A site that mixes exposed hydrophobic side chains with charged groups poses a double problem: a binder has to cover the greasy patches while finding partners for the polar atoms it takes out of water. The aldehyde-activating protein from Gammaproteobacteria presented such a surface, built mostly of strands and loops, to a 119-residue nanobody. Nothing here was measured at the bench, as both the structures and the changes in binding were computed.

The target sequence was: MKPGGCFCGTIRYEIGDGDYTTANCHCTMCRRTSGAPYVTWLVVPKDEFRYTAGEVTVLESSDRGTRYFCNRCGTPVACVTVAHPDVVDVTLGSLDAPEAFTPTFEVYTDTRLPWAHQRD

The starting nanobody was: QLQLVESGGGLVQPGGSLRLSCEASGSISSINVMAWYRQAPGKQRELVAWIYSDGGPFYADSVKGRFTISRDNAKNTVYLQMNSLRPEDTAIYYCAAGRWLHSDDDYHWGKGTPVTVSS

Modelled complex:
């Protein structure tokens, strides 16, 4: 199990040891809900994800999607959608060891900020 | 506009095999996920499998070990190899395609291909 949580430590979770699909999302909803130029997500089967401490705050970000965050420090933690009910998307940045995962594709590049490319 | 054309359905005995195909055409450059869903009479449509543009498949528990999803990016085609078929696999199978797993966008749907498994 690989642990993660919010910045203040109130929310804690664990994910399994799988090789989870990882992607950068440039959609405007991800930008505005996080305050970041894009969000990196892991796709985790629901039976490989569990909260271990605290209670997430729920944001119904659309009629098809629900986002979960810490209301004490603001860290976005997870997202689920009606289209993919058997998975939860987890923010890479909330993992204790985010370097274990590398994004393999980009989504919503039509709304990518022009400077949000790899610079090196 | 994106179009999805399914083929390969039919009648098969229990324990048999079928291979479904779905060819995508039109606005395909934005597709990052392709999937198979099915709907049995009197039931809600359910996910069978999906596959990302860069590889990893996902399977519903009811089909793990029996079904294999694959894609041929050069042909813009997704396949579902269905082995060890059971009567409970009887359904209309739908191809779906979209940009992202947690997208608010609706999937684009094919018209479906019927599969009947009966003794």
């Amino acid at each position: 199990m690989k642990p993660g949580g919010c910045f203040c430590g109130t929310i804690r979770y664990e994910i399994g040891d799988g090789d989870y699909t990882t992607a950068n999302c440039h959609c405007t909803m991800c930008r505005r809900t996080s305050g970041a130029p894009y969000v990196t997500w892991l796709v985790v089967p629901k039976d490989e994800f569990r909260y271990t401490a605290g209670e997430v705050t729920v944001l119904e970000s659309s009629d098809r999607g629900t986002r979960y965050f810490c209301n004490r420090c603001g860290t976005p933690v997870a997202c689920v959608t009606v289209a993919h009910p058997d998975v939860v998307d987890v923010t890479l940045g909330s993992l204790d060891a985010p370097e274990a995962f590398t994004p393999t594709f980009e989504v919503y590049t039509d709304t990518r900020l022009p400077w949000a490319h790899q610079r090196d | 506009q994106l179009q999805l054309v399914e083929s390969g359905g039919g009648l098969v005995q229990p324990g048999g095999s079928l291979r479904l195909s779905c060819e995508a055409s039109g606005s395909i450059s934005s597709i990052n996920v392709m999937a198979w869903y099915r709907q049995a009479p009197g039931k809600q449509r359910e996910l069978v499998a999906w596959i990302y543009s860069d590889g990893g498949p996902f399977y519903a528990d009811s089909v793990k070990g029996r079904f294999t999803i694959s894609r041929d990016n050069a042909k813009n085609t997704v396949y579902l190899q269905m082995n060890s078929l059971r009567p409970e696999d009887t359904a209309i199978y739908y191809c779906a395609a979209g940009r992202w797993l947690h997208s608010d966008d609706d999937y684009h749907w094919g018209k479906g291909t019927p599969v009947t498994v009966s003794s």

Residues are numbered sequentially along each chain, not by an antibody scheme. In the starting model, the binder's CDR3 ran across target Arg64, His84, Phe105 and Tyr108, while CDR2 lay against target Thr21, Val43 and Val87. Each mutant was made from, and compared with, the best design so far, its parent.

Phe58Val/His102Phe was predicted to be very harmful. In the parent, binder Phe58 rested on target Asp86, and binder His102 sat among target Trp41, Cys79 and Thr81, hydrogen-bonding to Asp89. Valine has less reach and phenylalanine cannot make that bond, but the mutant could not be placed reliably, and either change may have been responsible.

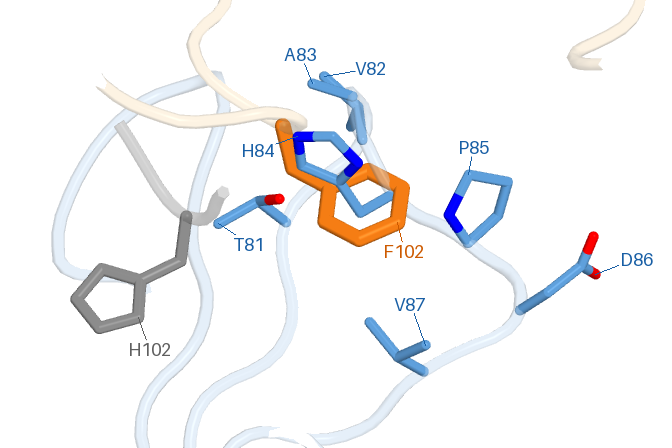
His102Phe is overlaid on the parent's pose near target Thr81, His84 and Val87, with the old side chain gray, the new one orange and target residues blue. These views use one predicted model apiece and draw its polar contacts as dashes; a bond that most other predictions lack is treated as absent in the text.

Trp100Lys/Leu101Met gave a predicted loss. Binder Trp100 had spread over target Ala23, Trp41, Phe105, Val107 and Tyr108, with its neighbor Leu101 against target Val43 and His84. No dependable pose emerged. Lysine seemed a poor match for so hydrophobic a patch, although its effect was not separated from the methionine's.

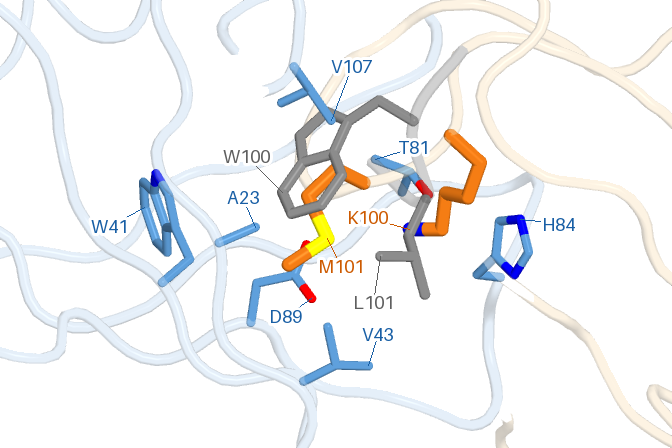
Trp100Lys/Leu101Met is shown with target Ala23, Trp41, Val43, His84 and Val107.

For His102Phe/Tyr107Asn, the predicted loss was large. The substitutions removed the imidazole that bonded to target Asp89 and the phenol that lay against, and bonded to, target His84. The binding geometry became uncertain, leaving the new side chains' contacts unknown.

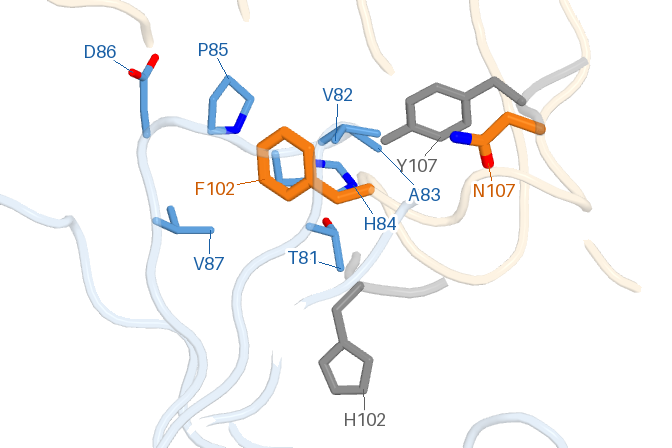
His102Phe/Tyr107Asn is superposed on the parent's pose beside the target stretch from Thr81 to Val87.

Leu101Val/Asp104Trp was predicted to be harmless, but offered no gain and was not kept. Valine preserved leucine's contacts with target Val43 and His84. Tryptophan exchanged aspartate's hydrogen bonds to target Ser62 and Arg64 for packing against Arg64 and Ala83, while binder Asp105 picked up a salt bridge to that arginine. The new contacts may have offset those lost.

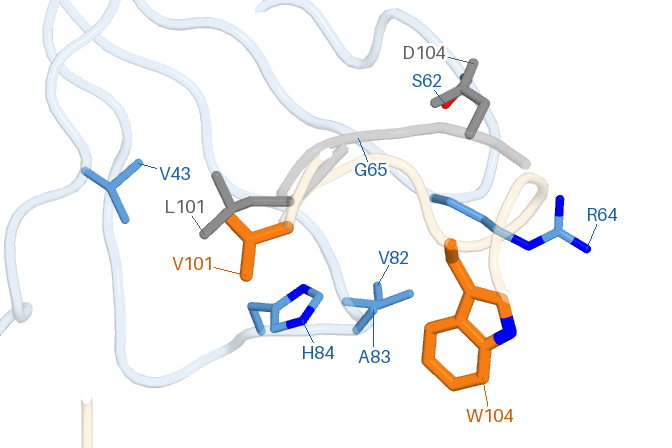
Leu101Val/Asp104Trp appears with target Val43, Ser62, Arg64, Ala83 and His84.

Trp100Asn/His102Met brought a large predicted loss. Asparagine could hardly cover the hydrophobic patch under the indole, and methionine was ill suited to replace histidine's bond to target Asp89. Both explanations remained inferences, since the model found no convincing placement.

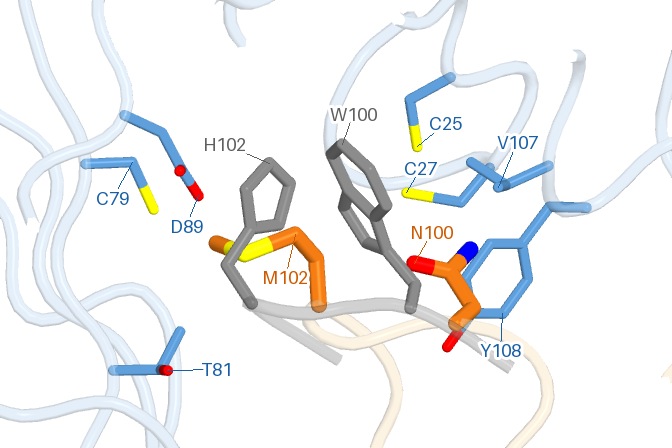
Trp100Asn/His102Met is laid onto the parent's pose near target Cys79, Thr81, Asp89, Val107 and Tyr108.

Gly56Leu was predicted to be helpful, and this mutant became the parent. The CDR2 glycine had made no persistent contact, whereas leucine reached target Asp19 and Tyr20. Nearby, binder Asp54 gained a hydrogen bond to target Thr21, though framework Tyr37 lost its bond to the backbone of target Ala83. The benefit probably came from extending the interface over unused surface.

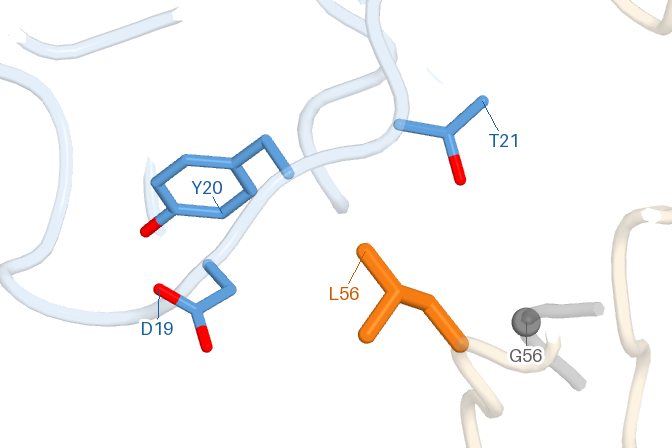
Gly56Leu is shown beside target Asp19, Tyr20 and Thr21.

Phe58Tyr/Tyr107His left predicted binding essentially unchanged, and the parent stayed. Binder Phe58 now rested on target Pro45, and tyrosine did the same without finding a partner for its hydroxyl. Binder His107 only grazed target His84, suggesting that the larger ring's packing there had mattered little.

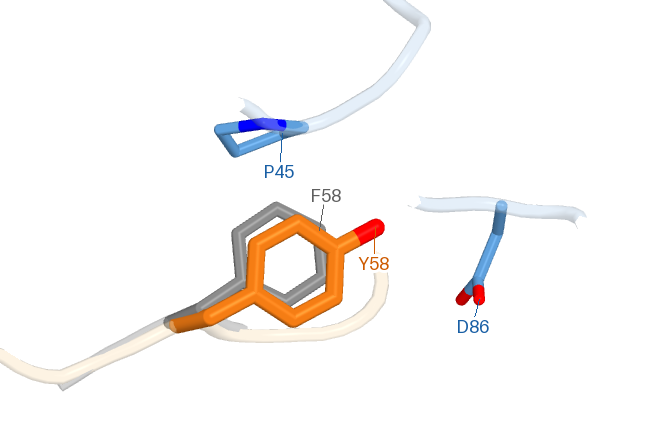
Phe58Tyr is drawn with target Pro45 and Asp86.

Leu101Glu/Asp104Arg was predicted to be severely harmful. Leucine had lain against target His84 and Val87, and aspartate had bonded to target Ser62 and Arg64, but both replacements turned up at target Tyr108 instead. Binder Trp100 also lost target Phe105. A carboxylate in a hydrophobic spot, or a positive charge near target Arg64, could have displaced the loop.

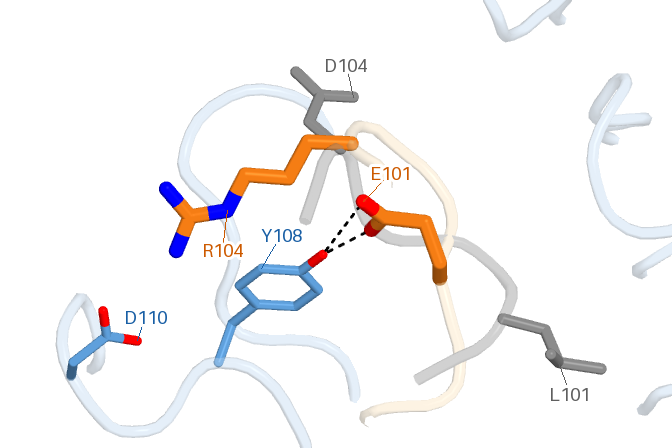
Leu101Glu/Asp104Arg is shown near target Tyr108 and Asp110, with the parent laid onto the mutant's pose.

A large predicted loss accompanied Asp54Leu/Phe58Ile. Leucine lacked aspartate's means of hydrogen-bonding to target Thr21, and isoleucine put a branched side chain where a flat ring had met target Pro45. Without a trustworthy pose, the damage could not be traced further.

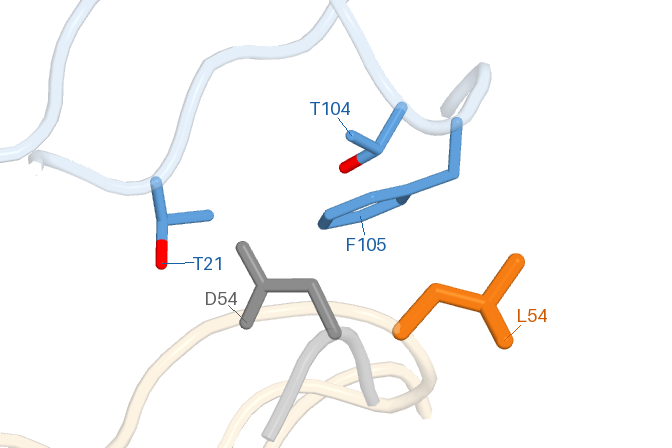
Asp54Leu appears alongside target Thr21, Thr104 and Phe105.

Asp54Ser/Asp104Tyr was also predicted to be very harmful. The aspartates had bonded to target Thr21 and Ser62 respectively, and the mutant had no well-defined placement. The earlier tolerance of tryptophan at binder position 104 cast some suspicion on Ser54, but that comparison involved another parent and another ring.

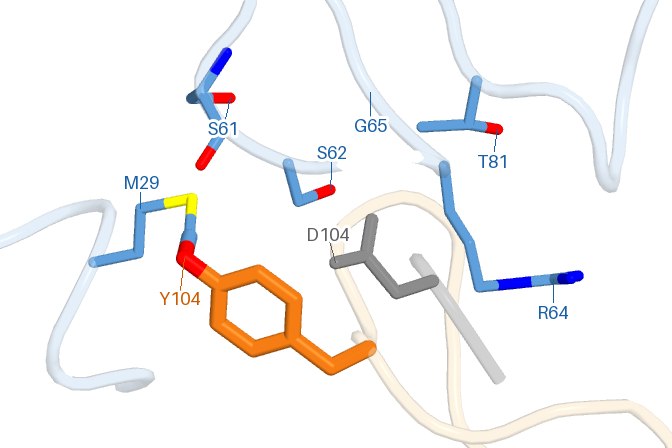
Asp104Tyr is shown among target Met29, Ser62, Arg64 and Thr81.

Phe58Tyr/His102Tyr produced a large predicted gain, and both substitutions were carried forward. The nanobody shifted, and binder Tyr58 hydrogen-bonded to the backbone of target Thr21 and Val43 while nestling against Pro45 and Val87. Binder Tyr102 leaned on target Thr81, giving up histidine's bond to Asp89. Framework Lys64 gained a salt bridge to target Asp47, although framework Asp61 approached the like charge of target Asp86. Since Tyr58 had brought no gain alongside His107, its hydroxyl may have needed the shifted pose to find partners.

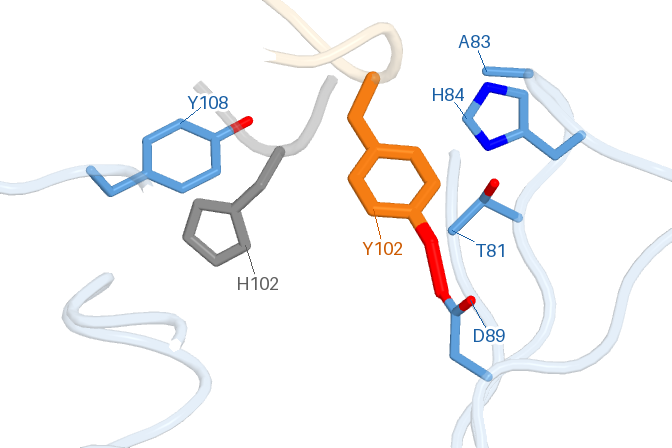
His102Tyr is drawn near target Thr81, His84 and Asp89, with the parent superposed on the mutant's pose.

Trp50Phe was predicted to be harmful. Both rings touched target His84 and Val87, and binder Asp105 even gained a salt bridge to target Arg64, so the contacts did not explain the loss. Perhaps the larger indole filled the space more completely.

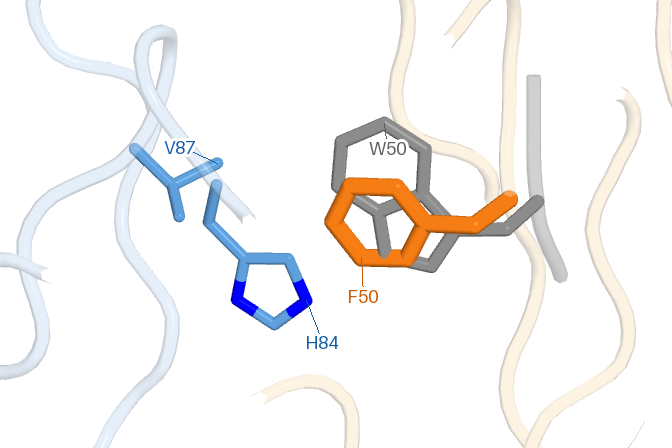
Trp50Phe is shown against target His84 and Val87.

With Tyr58Phe/Leu101Phe came a large predicted loss. Stripped of its hydroxyl, binder residue 58 lost its bonds to the target backbone and moved to target Asp86 and Val87, and the salt bridge to target Asp47 disappeared. This fitted an anchoring role for the hydroxyl, though the bulkier binder Phe101, touching target Ala83 as well as His84, may have contributed.

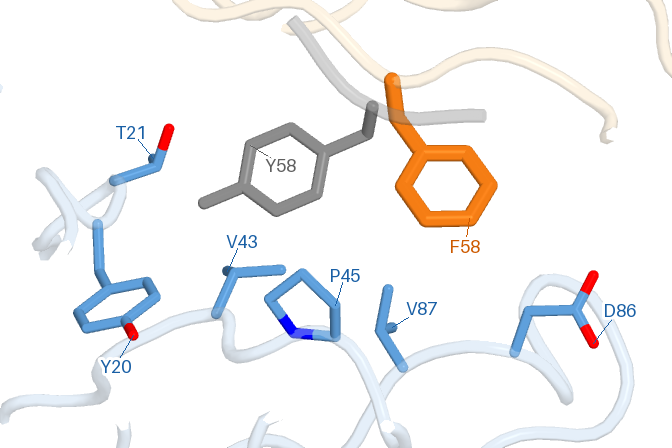
Tyr58Phe appears with target Thr21, Val43, Pro45, Asp86 and Val87.

Tyr52Phe was harmless by prediction, though it was not adopted. Phenylalanine met target Thr21 and Phe105 just as tyrosine had, which suggested that the ring did the work at this position and the hydroxyl was dispensable.

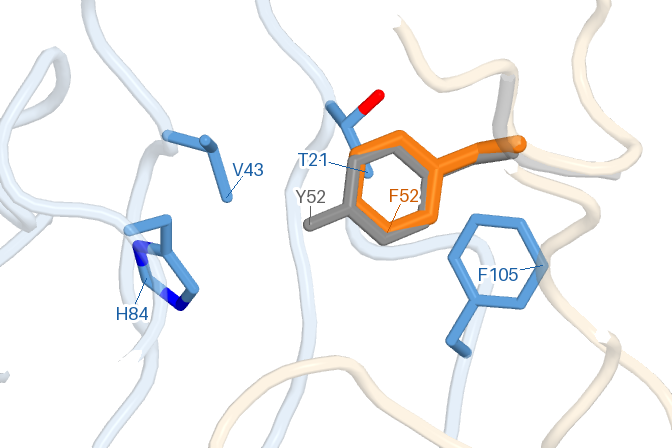
Tyr52Phe is shown with target Thr21, Val43, His84 and Phe105.

Asn32Phe/Tyr52Phe led to a predicted loss. Because Tyr52Phe alone had been neutral, the CDR1 substitution was the likely cause. Binder Phe32 kept asparagine's contact with target Phe105 and added Val107, but binder Tyr58 no longer packed against target Thr21. The extra bulk may have disturbed the seating of CDR2.

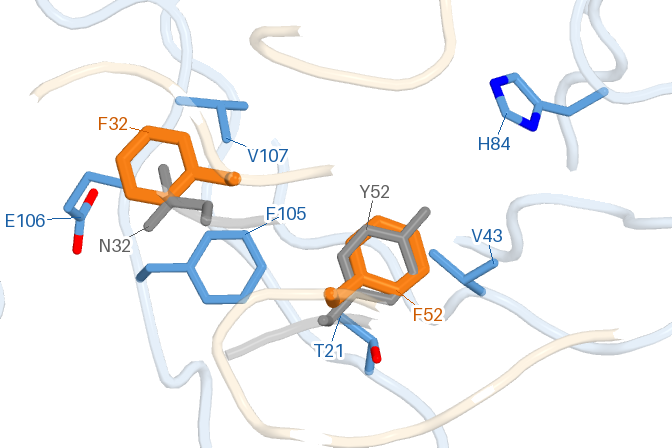
Asn32Phe/Tyr52Phe is drawn beside target Thr21, Val43, Phe105 and Val107.

Ser103Gly/Tyr107Leu was predicted to be helpful and was kept. Binder residue 103 only brushed the target before and after, and residue 107 had no lasting contact in either form, so the effect appeared indirect. Binder Asp104 gained a salt bridge to target Arg64, and binder Asp106 settled against target Tyr108. Glycine's flexibility or leucine's smaller size may have let CDR3 adjust.

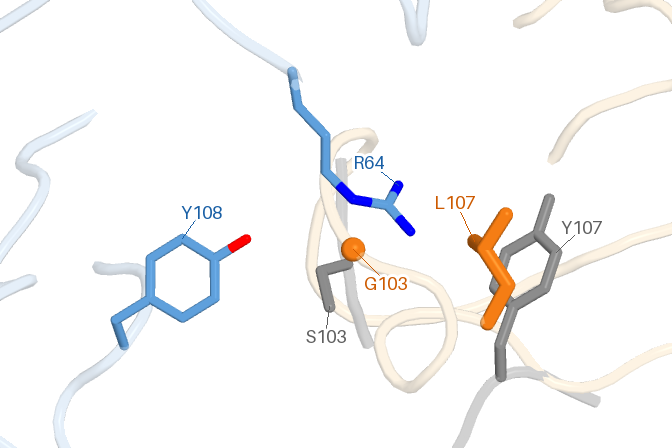
Ser103Gly/Tyr107Leu is shown with target Arg64 and Tyr108.

The best design overall therefore carried Gly56Leu/Phe58Tyr/His102Tyr/Ser103Gly/Tyr107Leu, with a confidently modelled interface and a large predicted gain over the start.

Its sequence was: QLQLVESGGGLVQPGGSLRLSCEASGSISSINVMAWYRQAPGKQRELVAWIYSDGLPYYADSVKGRFTISRDNAKNTVYLQMNSLRPEDTAIYYCAAGRWLYGDDDLHWGKGTPVTVSS

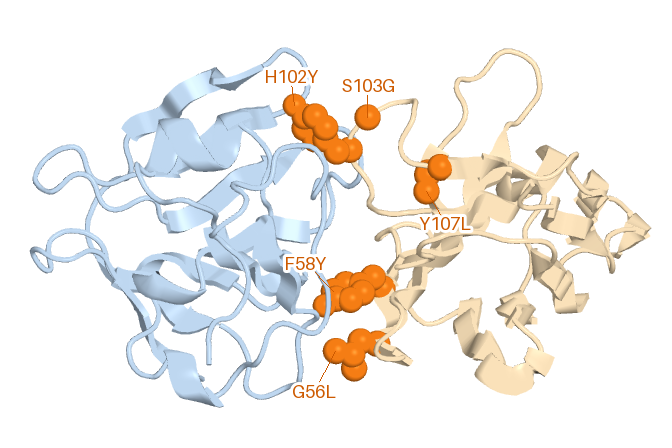
The whole final complex is shown with the target pale blue, the binder pale orange and the side chains that differ from the start as orange spheres.

Taken together, the predictions favored a binder that covered the hydrophobic surface with aromatic rings and reached the polar groups beside it. In CDR2, that meant tryptophan at 50 against target His84 and Val87, either tyrosine or phenylalanine at 52, and leucine at 56 reaching target Asp19 and Tyr20. Tyrosine at binder position 58 was favored together with tyrosine at 102, and in the final model they bonded to the target backbone and to target Ser62 respectively. CDR3 fared best with tryptophan at 100 on the patch around target Phe105, a modest aliphatic residue at 101, glycine at 103 paired with leucine at 107, and acidic residues near target Arg64. Binder Asp54 and Arg99 supplied further polar links, to target Thr21 and Asp110.

The predictions argued against a smaller ring at binder position 50 and a bulky one at 32. With less certainty, because these substitutions came only in pairs, they also disfavored charge at 100 or 101, arginine at 104, aliphatic residues at 58, phenylalanine or methionine at 101 or 102, and giving up the aspartate at 54.